Researcher: The target is a glutaredoxin from the plant group Pentapetalae: MGTDVKLRADSAIDRLVKENKVVAFIKGSRSAPLCGFSQRVVGILENQGVDYESVDVLDEGYNSGLRETLKKYSNWPTFPQIFVNGELLGGFDILSSMQEKGELSSLSKK

The starting binder is an antibody Fv: VH: QVQLQQSGPELVKPGASVKISCKASGYIFIAFFMSWVKQRPGEGPEWIGRIYPLNGDTSSTGKFKDKATLTADKSSNTAYIHLSSLTSEDSAVYFCARDSPTHGFTYWGQGTTLTVSS VL: DIQMTQSPASLSASVGEAVTITCRLSENVGKALAWYQQKQGKSPQLLVYRASNLREGVPSRFSGSGSGTQFSLKINSLQPEDFGTYYCQHISRTPLTFGGGTKLEIK

Modelled complex:
């Protein structure tokens, strides 16, 4: 599953983050990010070759209310949000810092 | 494997200061908050505060703002708590814990016993 | 600060019985509540996160429930290894306060 995943808000979030090593909640799709931070996160993940699932938090047709539900779920107020092994890793700033420290390969392992 | 290894027990006199370390391994240190917890004998855990190693931001209770200073060293994957102006009320076991906004305190250090005795 | 009232403070039960521990909060925390078990002389260990999700490796006889201001931890068919002290904790906003604890002893 190397493409965008569509979700209804709420009940599927926990399953998705538990079942996939890396999940990126972004504004827009993996192929067409809609904000600069989401675009930069996608760029980092794609360039590293990370196997990840993406979810468009602005897609109200499939993910109605997801943005606000996810803020409560993750206890984190901003996007993008990157989950690794079911736990929130962070957003762009953490990936940028990992890139600078040469730590991105940990996201590609297993 | 996630591991939080704390420094050894401390025996100090009132008025002194102490610095307890918590060395992290097995995960991305800068990605998770590190919380510190105090537990006196026979009592429940008491949250002191936490640090976000990515940027050094801290949060703590008012009770501990002038007692405890939290720091982190990203190069050594080590968090620290500095306790000052020690009194017998500070005698306790101090824990570090990896603090996830979604999961709570998923991993804990083994604890560091601090004894303040005249 | 969110006030947390955990009850009972202690209880005795026999192996095989079911017990329920409760945690009441002064403010709504949604599902941002965790449960911990602590054995004498050891660090606390996470059992339940987000009110009802079991940590990997926690036996299915444990279950968490609730949302908002009232939460419960239930242990079905108690085993000898379940005796110890249990704490709730909210993680909604700082300070991340703990409940007063429930000491579970063998009858």
């Amino acid at each position: 599953m190397g493409t965008d995943v569509k979700l209804r808000a709420d009940s599927a979030i926990d399953r998705l983050v538990k079942e996939n090593k890396v999940v990126a909640f972004i504004k827009g799709s993996r192929s067409a990010p809609l904000c600069g931070f989401s675009q930069r996160v996608v760029g980092i993940l794609e360039n590293q070759g990370v196997d990840y699932e993406s979810v468009d938090v602005l897609d109200e047709g499939y993910n109605s209310g997801l943005r606000e539900t996810l803020k409560k779920y993750s206890n984190w107020p901003t996007f993008p949000q990157i989950f690794v092994n079911g736990e929130l890793l962070g957003g762009f700033d953490i990936l940028s810092s990992m890139q600078e420290k040469g730590e991105l390969s940990s996201l590609s392992k297993k | 494997q996630v591991q939080l290894q704390q420094s050894g027990p401390e025996l100090v006199k009132p008025g002194a200061s102490v610095k307890i370390s918590c060395k992290a391994s097995g995960y991305i240190f800068i990605a998770f908050f590190m919380s510190w917890v105090k537990q006196r004998p026979g009592e429940g855990p008491e949250w002191i505060g936490r640090i976000y190693p990515l940027n050094g931001d801290t949060s703590s209770t008012g009770k501990f703002k002038d007692k405890a200073t939290l720091t982190a060293d990203k190069s050594s994957n080590t968090a620290y708590i500095h306790l000052s102006s020690l009194t017998s009320e500070d005698s306790a076991v101090y824990f570090c814990a990896r603090d996830s906004p979604t999961h709570g305190f998923t991993y804990w250090g083994q604890g560091t016993t601090l004894t303040v005795s005249s | 600060d969110i006030q947390m009232t955990q009850s009972p403070a202690s209880l005795s039960a026999s192996v095989g019985e079911a017990v329920t521990i409760t945690c009441r909060l002064s403010e709504n925390v949604g599902k941002a509540l965790a449960w911990y078990q602590q054995k004498q002389g050891k660090s606390p260990q996470l059992l339940v996160y987000r009110a009802s999700n079991l940590r990997e490796g926690v036996p299915s006889r444990f279950s968490g429930s609730g949302s908002g201001t009232q939460f419960s931890l239930k242990i079905n068919s108690l085993q000898p290894e379940d005796f110890g002290t249990y704490y709730c904790q909210h993680i909604s906003r700082t300070p991340l306060t703990f409940g007063g604890g429930t000491k579970l002893e063998i009858k």

Where do they meet?

Modeller: The structures and binding outcomes here are all predictions, with no measurements behind them. H: and L: mark the binder's heavy and light chains, each numbered sequentially, and target residues have no prefix.

CDR-H1 and CDR-H2 cover a hydrophobic patch made of L89, I94 and M98. H:F33, H:Y52 and H:P101 gather around W76, in a target loop. On a strand, E87 forms a salt bridge with H:R98, while H:T102 rests against F83 and the helical S74. CDR-L2 reaches Y73 and D14, both in helices. This design is our initial reference.

Researcher: What does H:H103G+L:R50T+L:N53Q do?

Modeller: It is predicted to be very harmful. In the reference, H:H103 lies against E87, L:R50 contacts Y73 and hydrogen-bonds to its backbone, and L:N53 hydrogen-bonds to D14. The variant has no reliable placement on the target, and the blame cannot be divided among its substitutions.

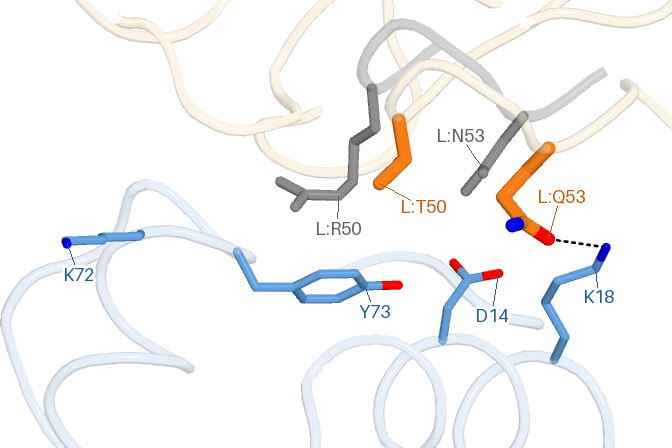
L:R50T and L:N53Q near D14, K18, K72 and Y73, with old side chains gray, new ones orange and target residues blue. These views use one predicted model apiece and draw its polar contacts as dashes; some don't hold up in repeat predictions, and the text doesn't count them.

Researcher: And H:A31F, in CDR-H1?

Modeller: It underperforms badly in silico. The alanine sits against L89 and I94, and with phenylalanine no convincing complex emerges. Although the patch is hydrophobic, there is probably too little room here for a ring.

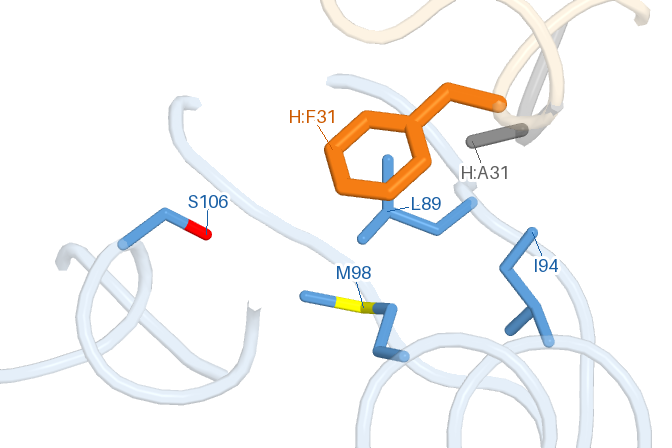
H:A31F beside L89, I94 and M98.

Researcher: How about H:S100R+L:N53Y?

Modeller: This step is predicted to impair binding severely. H:S100 only grazes E87, and L:N53 bonds to D14. Arginine near a glutamate looks attractive, but the variant's position is too uncertain to show any pairing. Either larger side chain might crowd the interface.

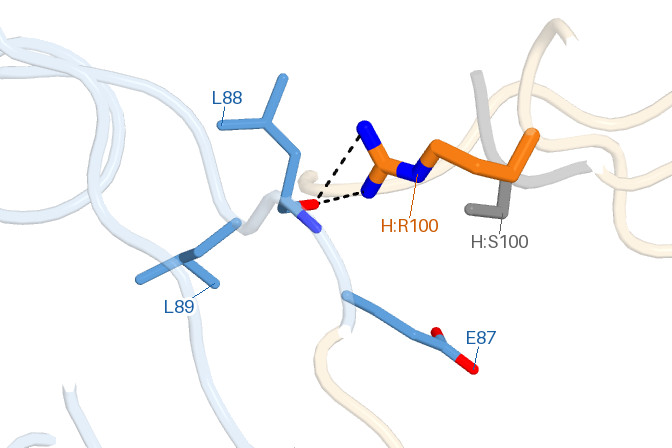
H:S100R beside E87, L88 and L89.

Researcher: What happens with H:T102R+L:R50Y?

Modeller: It underperforms the reference in silico. In CDR-H3, threonine's packing against S74 and F83 gives way to an arginine that forms a salt bridge with D14, lies against Y73 and bonds to its backbone. Hydrogen bonds to K101 and N75 also appear elsewhere. However, L:Y50 merely brushes K72 and Y73, and losing the hold of L:R50 may outweigh those gains.

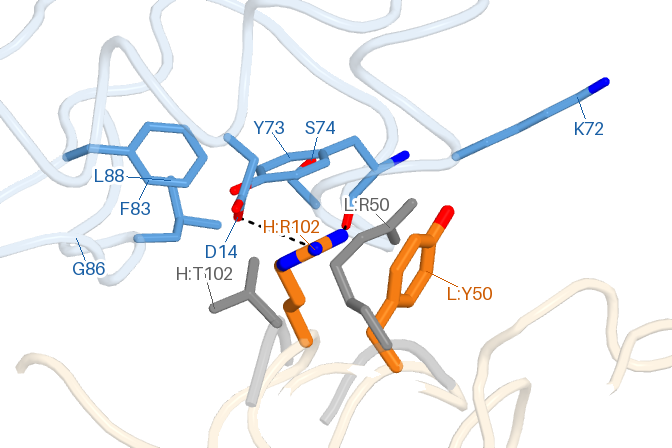
H:T102R and L:R50Y among D14, K72, Y73, S74 and F83.

Researcher: And H:F32V+H:F33Y+H:R98L?

Modeller: The combination is predicted to be very harmful. It removes the H:F32 ring and the H:R98 charge from E87 and alters a ring facing W76. No dependable arrangement results. Stripping E87 of its partners is a plausible cause, though this step does not isolate it.

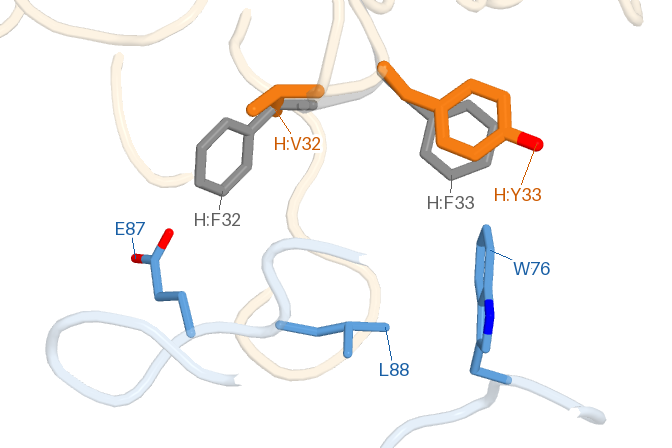
H:F33Y and H:F32V near W76, E87 and L88, with the variant overlaid on the reference pose.

Researcher: What about H:Y52V alone, in CDR-H2?

Modeller: In silico it underperforms by a wide margin. Tyrosine lies against W76, whereas the valine variant cannot be placed with confidence. A short, branched side chain probably cannot reach across the indole as a ring does.

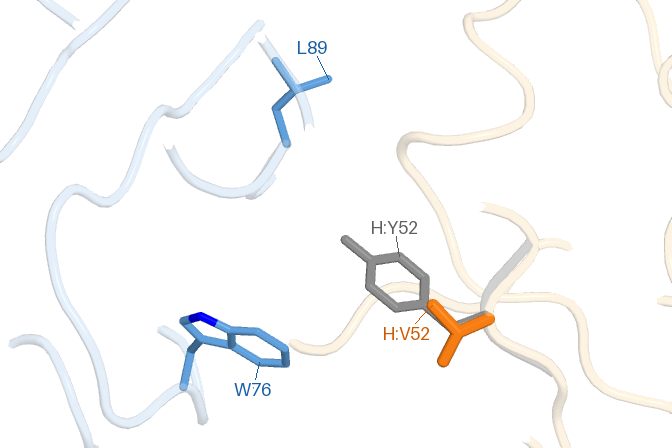
H:Y52V beside W76 and L89.

Researcher: And L:R50L?

Modeller: It is predicted to impair binding greatly, leaving no trustworthy complex. Leucine offers hydrocarbon surface but cannot replace arginine's hydrogen bond to the Y73 backbone, which suggests that reach and a polar tip matter here.

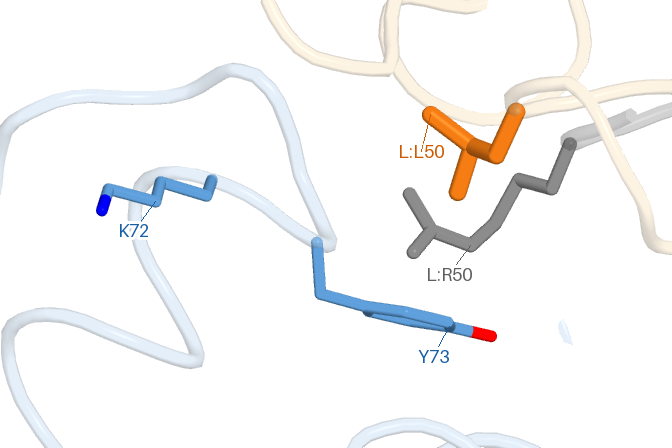
L:R50L beside K72 and Y73.

Researcher: How does H:L54W+H:T102R fare?

Modeller: It underperforms heavily in silico. H:L54 normally touches D93 and I94, and H:T102 touches S74 and F83. With both enlarged, the new contacts are unresolved. H:R102 is accommodated alongside L:Y50, so the tryptophan may contribute, but the two backgrounds differ.

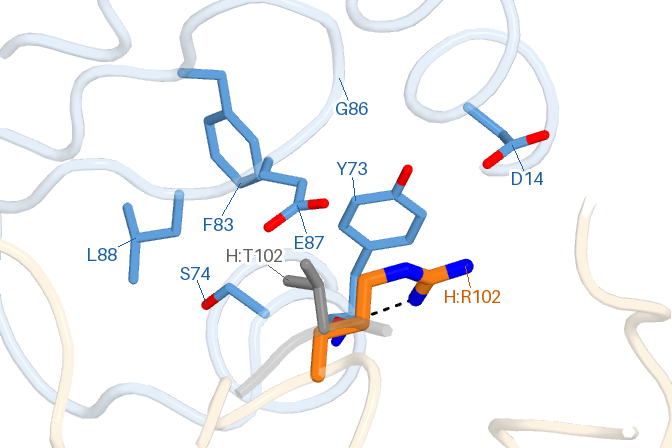
H:T102R among D14, Y73, S74 and F83.

Researcher: What does H:T102Y do by itself?

Modeller: It is predicted to be very harmful. Threonine fits against S74 and F83, while the tyrosine variant finds no clear binding position. The space seems too tight for an aromatic ring.

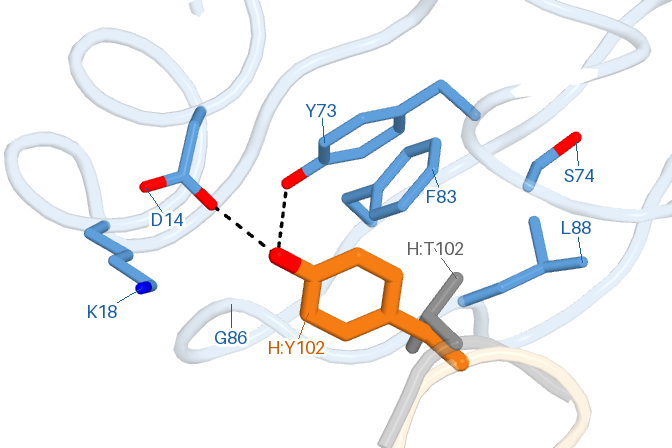
H:T102Y among Y73, S74, F83 and L88.

Researcher: And H:T102K?

Modeller: Lysine also underperforms drastically in silico, with no credible complex to inspect. A flexible, positive side chain apparently cannot stand in for threonine's compact fit, even with the acidic D14 nearby.

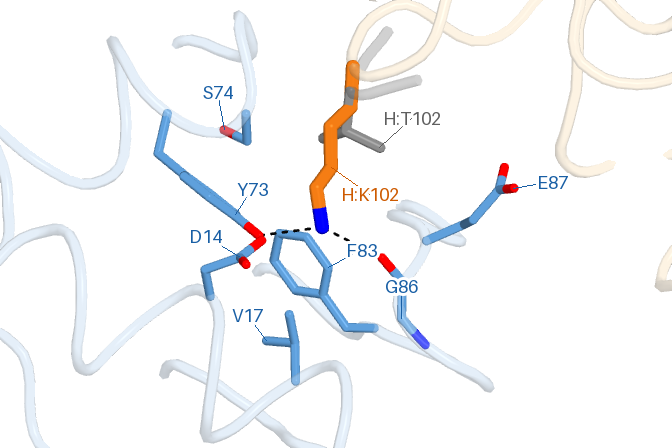
H:T102K among D14, Y73, S74 and F83.

Researcher: What about H:F33Y on its own?

Modeller: It is predicted to be harmless, with no real gain, so the starting design remains the reference. Either ring lies against W76. This points toward H:F32V, H:R98L or both as the trouble in the earlier combination.

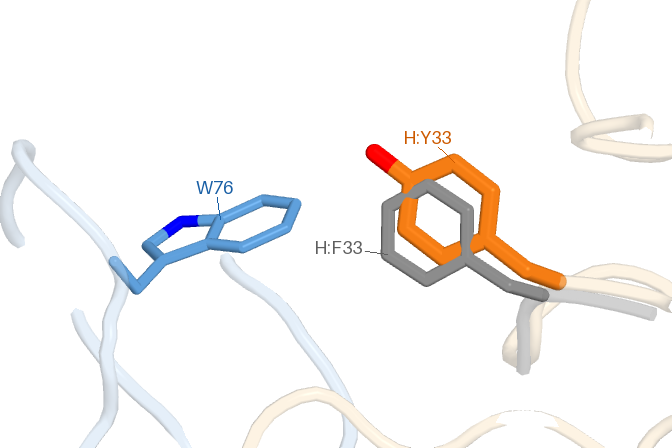
H:F33Y beside W76.

Researcher: And H:I28Y, in CDR-H1?

Modeller: It is predicted to improve binding, and the variant becomes the reference. Isoleucine contacts M98. Tyrosine keeps that contact and extends to S106, touching it and forming a hydrogen bond. A ring with a polar tip seems well suited to the rim of the hydrophobic patch.

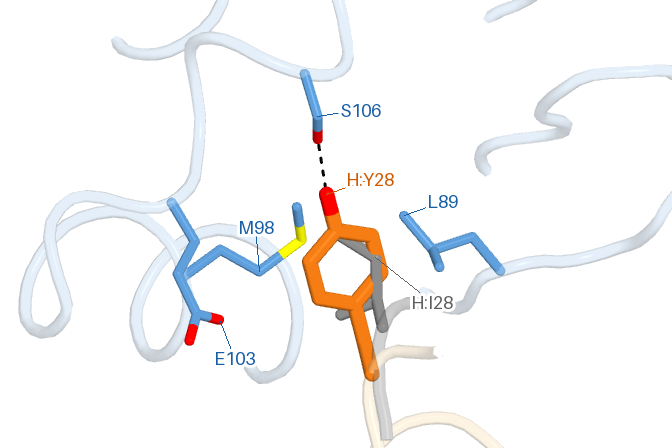
H:I28Y near L89, M98, E103 and S106.

Researcher: From there, what does H:Y52F+H:T102N do?

Modeller: The pair underperforms in silico and is dropped. H:N102 rests against Y73 and S74 and bonds to the backbones of G86 and L88, but gives up threonine's packing with F83. H:F52 only skims W76 and I94. Packing between H:I30 and I94, and between H:S100 and E87, also disappears. The added hydrogen bonds apparently fail to repay the looser fit.

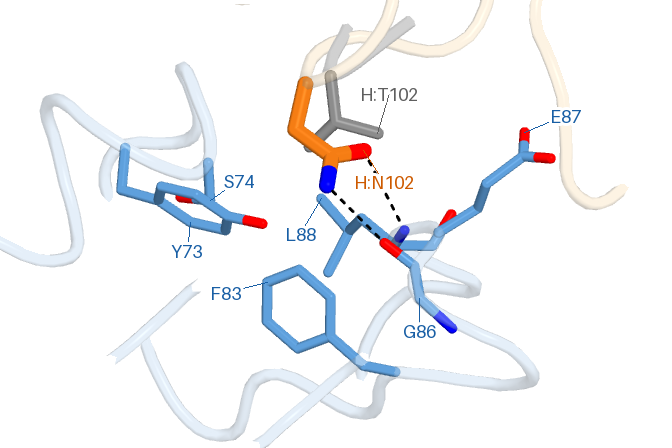
H:T102N among Y73, S74, F83, G86 and L88.

Researcher: How about H:F32I+L:R50Y?

Modeller: This step is predicted to be very harmful. In the current reference, H:F32 lies against E87, and L:R50 forms a salt bridge with D10 besides holding Y73. The variant has no reliable docking. Tyrosine cannot supply that charge, although losing the ring beside E87 may matter too.

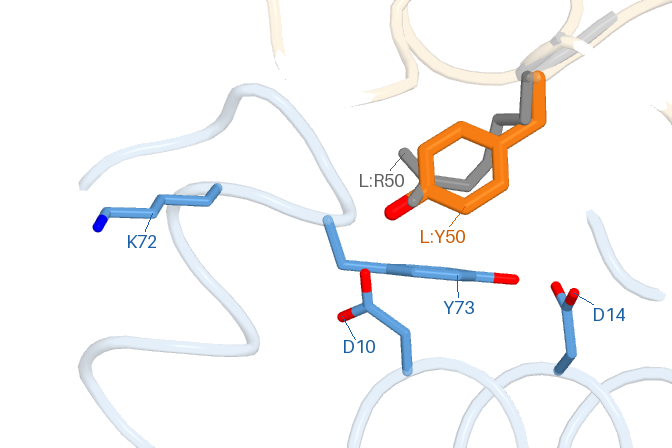
L:R50Y near D10, D14, K72 and Y73, with the variant overlaid on the reference pose.

Researcher: And H:L54S+H:P101Y+H:T102Y?

Modeller: It underperforms severely in silico. In the reference, H:L54 contacts I94, H:P101 lightly brushes the region around N75, and H:T102 meets S74 and F83. The new contacts cannot be established. H:T102Y is damaging alone, so this says little about the other substitutions.

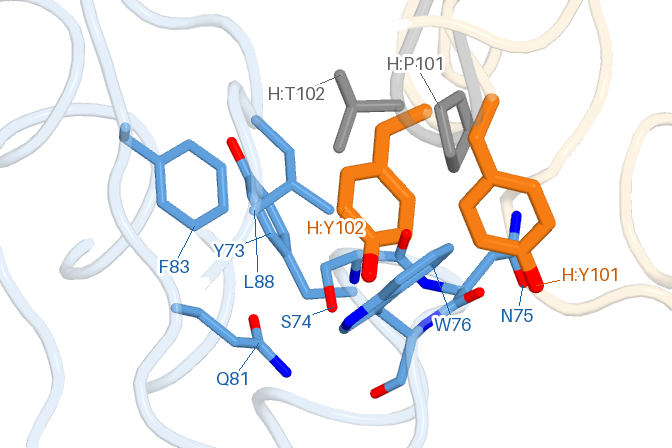
H:T102Y and H:P101Y near S74, N75, W76 and F83, with the variant overlaid on the reference pose.

Researcher: What comes of L:K31R+L:N53F+L:S92A?

Modeller: Together they are predicted to be helpful, and all are carried forward. In CDR-L1, lysine has no steady partner, whereas L:R31 forms a salt bridge with D10. L:N53 by now only grazes D14 and K18, while L:F53 lies along the helix at D10, S11 and D14. In CDR-L3, L:A92 hardly meets N75, just like the serine.

Elsewhere, L:Y49 gains packing and a hydrogen bond with D14, and L:R50 bonds to the K72 backbone, though H:S100 loses its hold on E87. Fuller coverage of the acidic helix probably explains the gain, but no single substitution can be credited.

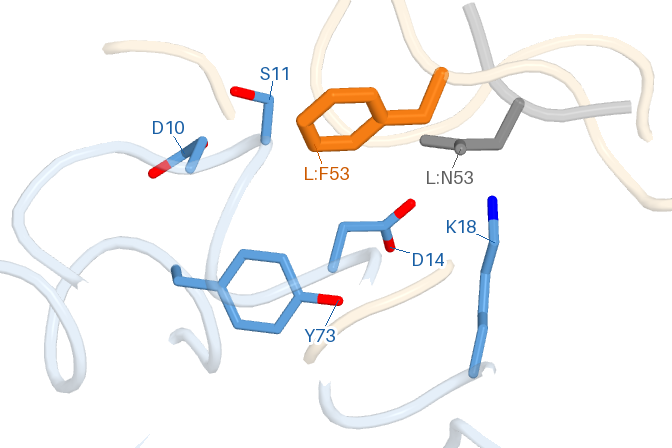
L:N53F beside D10, S11 and D14.

Researcher: And H:L54N+H:P101S?

Modeller: This variant outperforms the reference in silico and replaces it. H:N54 keeps leucine's contact with I94 and adds a hydrogen bond to D93. H:S101 bonds to the S74 backbone, in place of proline's packing against N75 and W76 and its backbone bond to N75. H:S100 also regains its hydrogen bond to E87. Small polar groups seem to suit these spots, though their separate effects are unknown.

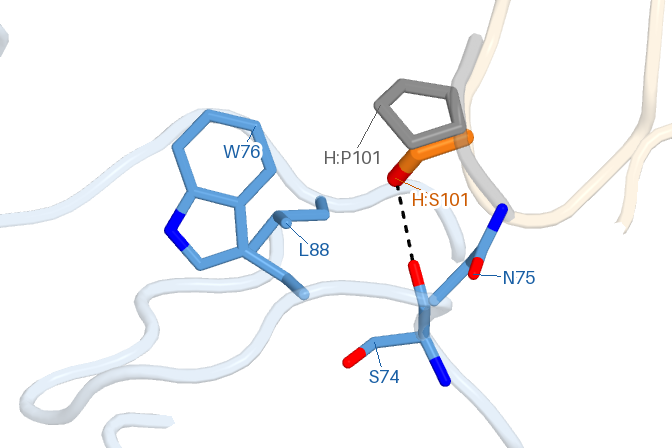
H:P101S beside S74, N75, W76 and L88.

Researcher: What does H:T106N do, in CDR-H3?

Modeller: It is predicted to improve binding and is kept. Threonine scarcely reaches E87, whereas asparagine hydrogen-bonds to it, probably because the amide carries a donor farther out. H:T102 also gains packing against Y73.

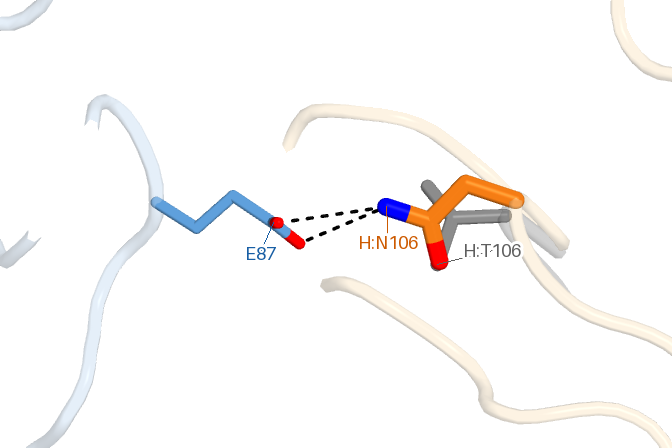
H:T106N beside E87.

Researcher: Which design comes out best overall?

Modeller: The one carrying H:I28Y+H:L54N+H:P101S+H:T106N+L:K31R+L:N53F+L:S92A. It far outperforms the start in silico, and its interface is predicted with confidence. Its sequence is: VH: QVQLQQSGPELVKPGASVKISCKASGYYFIAFFMSWVKQRPGEGPEWIGRIYPNNGDTSSTGKFKDKATLTADKSSNTAYIHLSSLTSEDSAVYFCARDSSTHGFNYWGQGTTLTVSS VL: DIQMTQSPASLSASVGEAVTITCRLSENVGRALAWYQQKQGKSPQLLVYRASFLREGVPSRFSGSGSGTQFSLKINSLQPEDFGTYYCQHIARTPLTFGGGTKLEIK

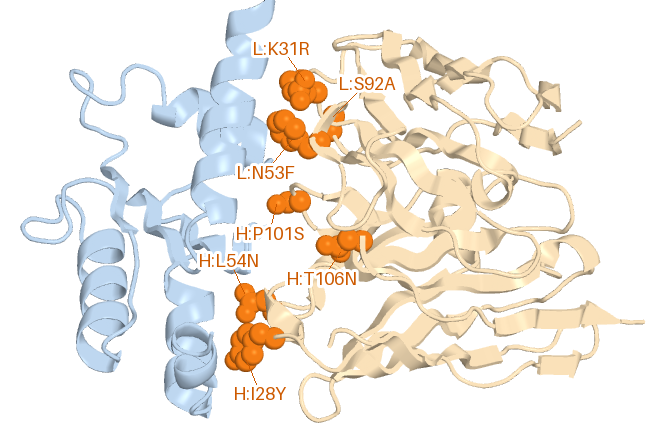
The whole final complex, with the target pale blue, the binder pale orange and side chains that differ from the start as orange spheres.

Researcher: So what does this target want from a binder?

Modeller: The predictions favor close hydrophobic packing bordered by polar partners. Over L89 and I94, that means a small H:A31, with H:I30 alongside. H:Y28 covers the rim, where in the final complex it contacts I94, S97, M98 and E103 and hydrogen-bonds to S97 and the M98 backbone. W76 is best met by rings: tyrosine at H:52, and phenylalanine or tyrosine at H:33.

Around E87, they favor the charge of H:R98, packing from H:F32 and H:H103, and hydrogen bonds from H:S100 and H:N106. H:T102 stays compact, and the small polar pair H:N54 and H:S101 serves D93 and the S74 backbone. On the acidic helix, L:R31 and L:R50 pair with D10 while L:F53 and L:Y49 cover D14. The CDR-L3 backbone holds N75.

They disfavor bulk at H:31 or H:102, a short aliphatic side chain at H:52, replacement of L:R50, and combinations that take away E87's partners. New polar contacts do not guarantee better predicted binding when established packing is lost along the way.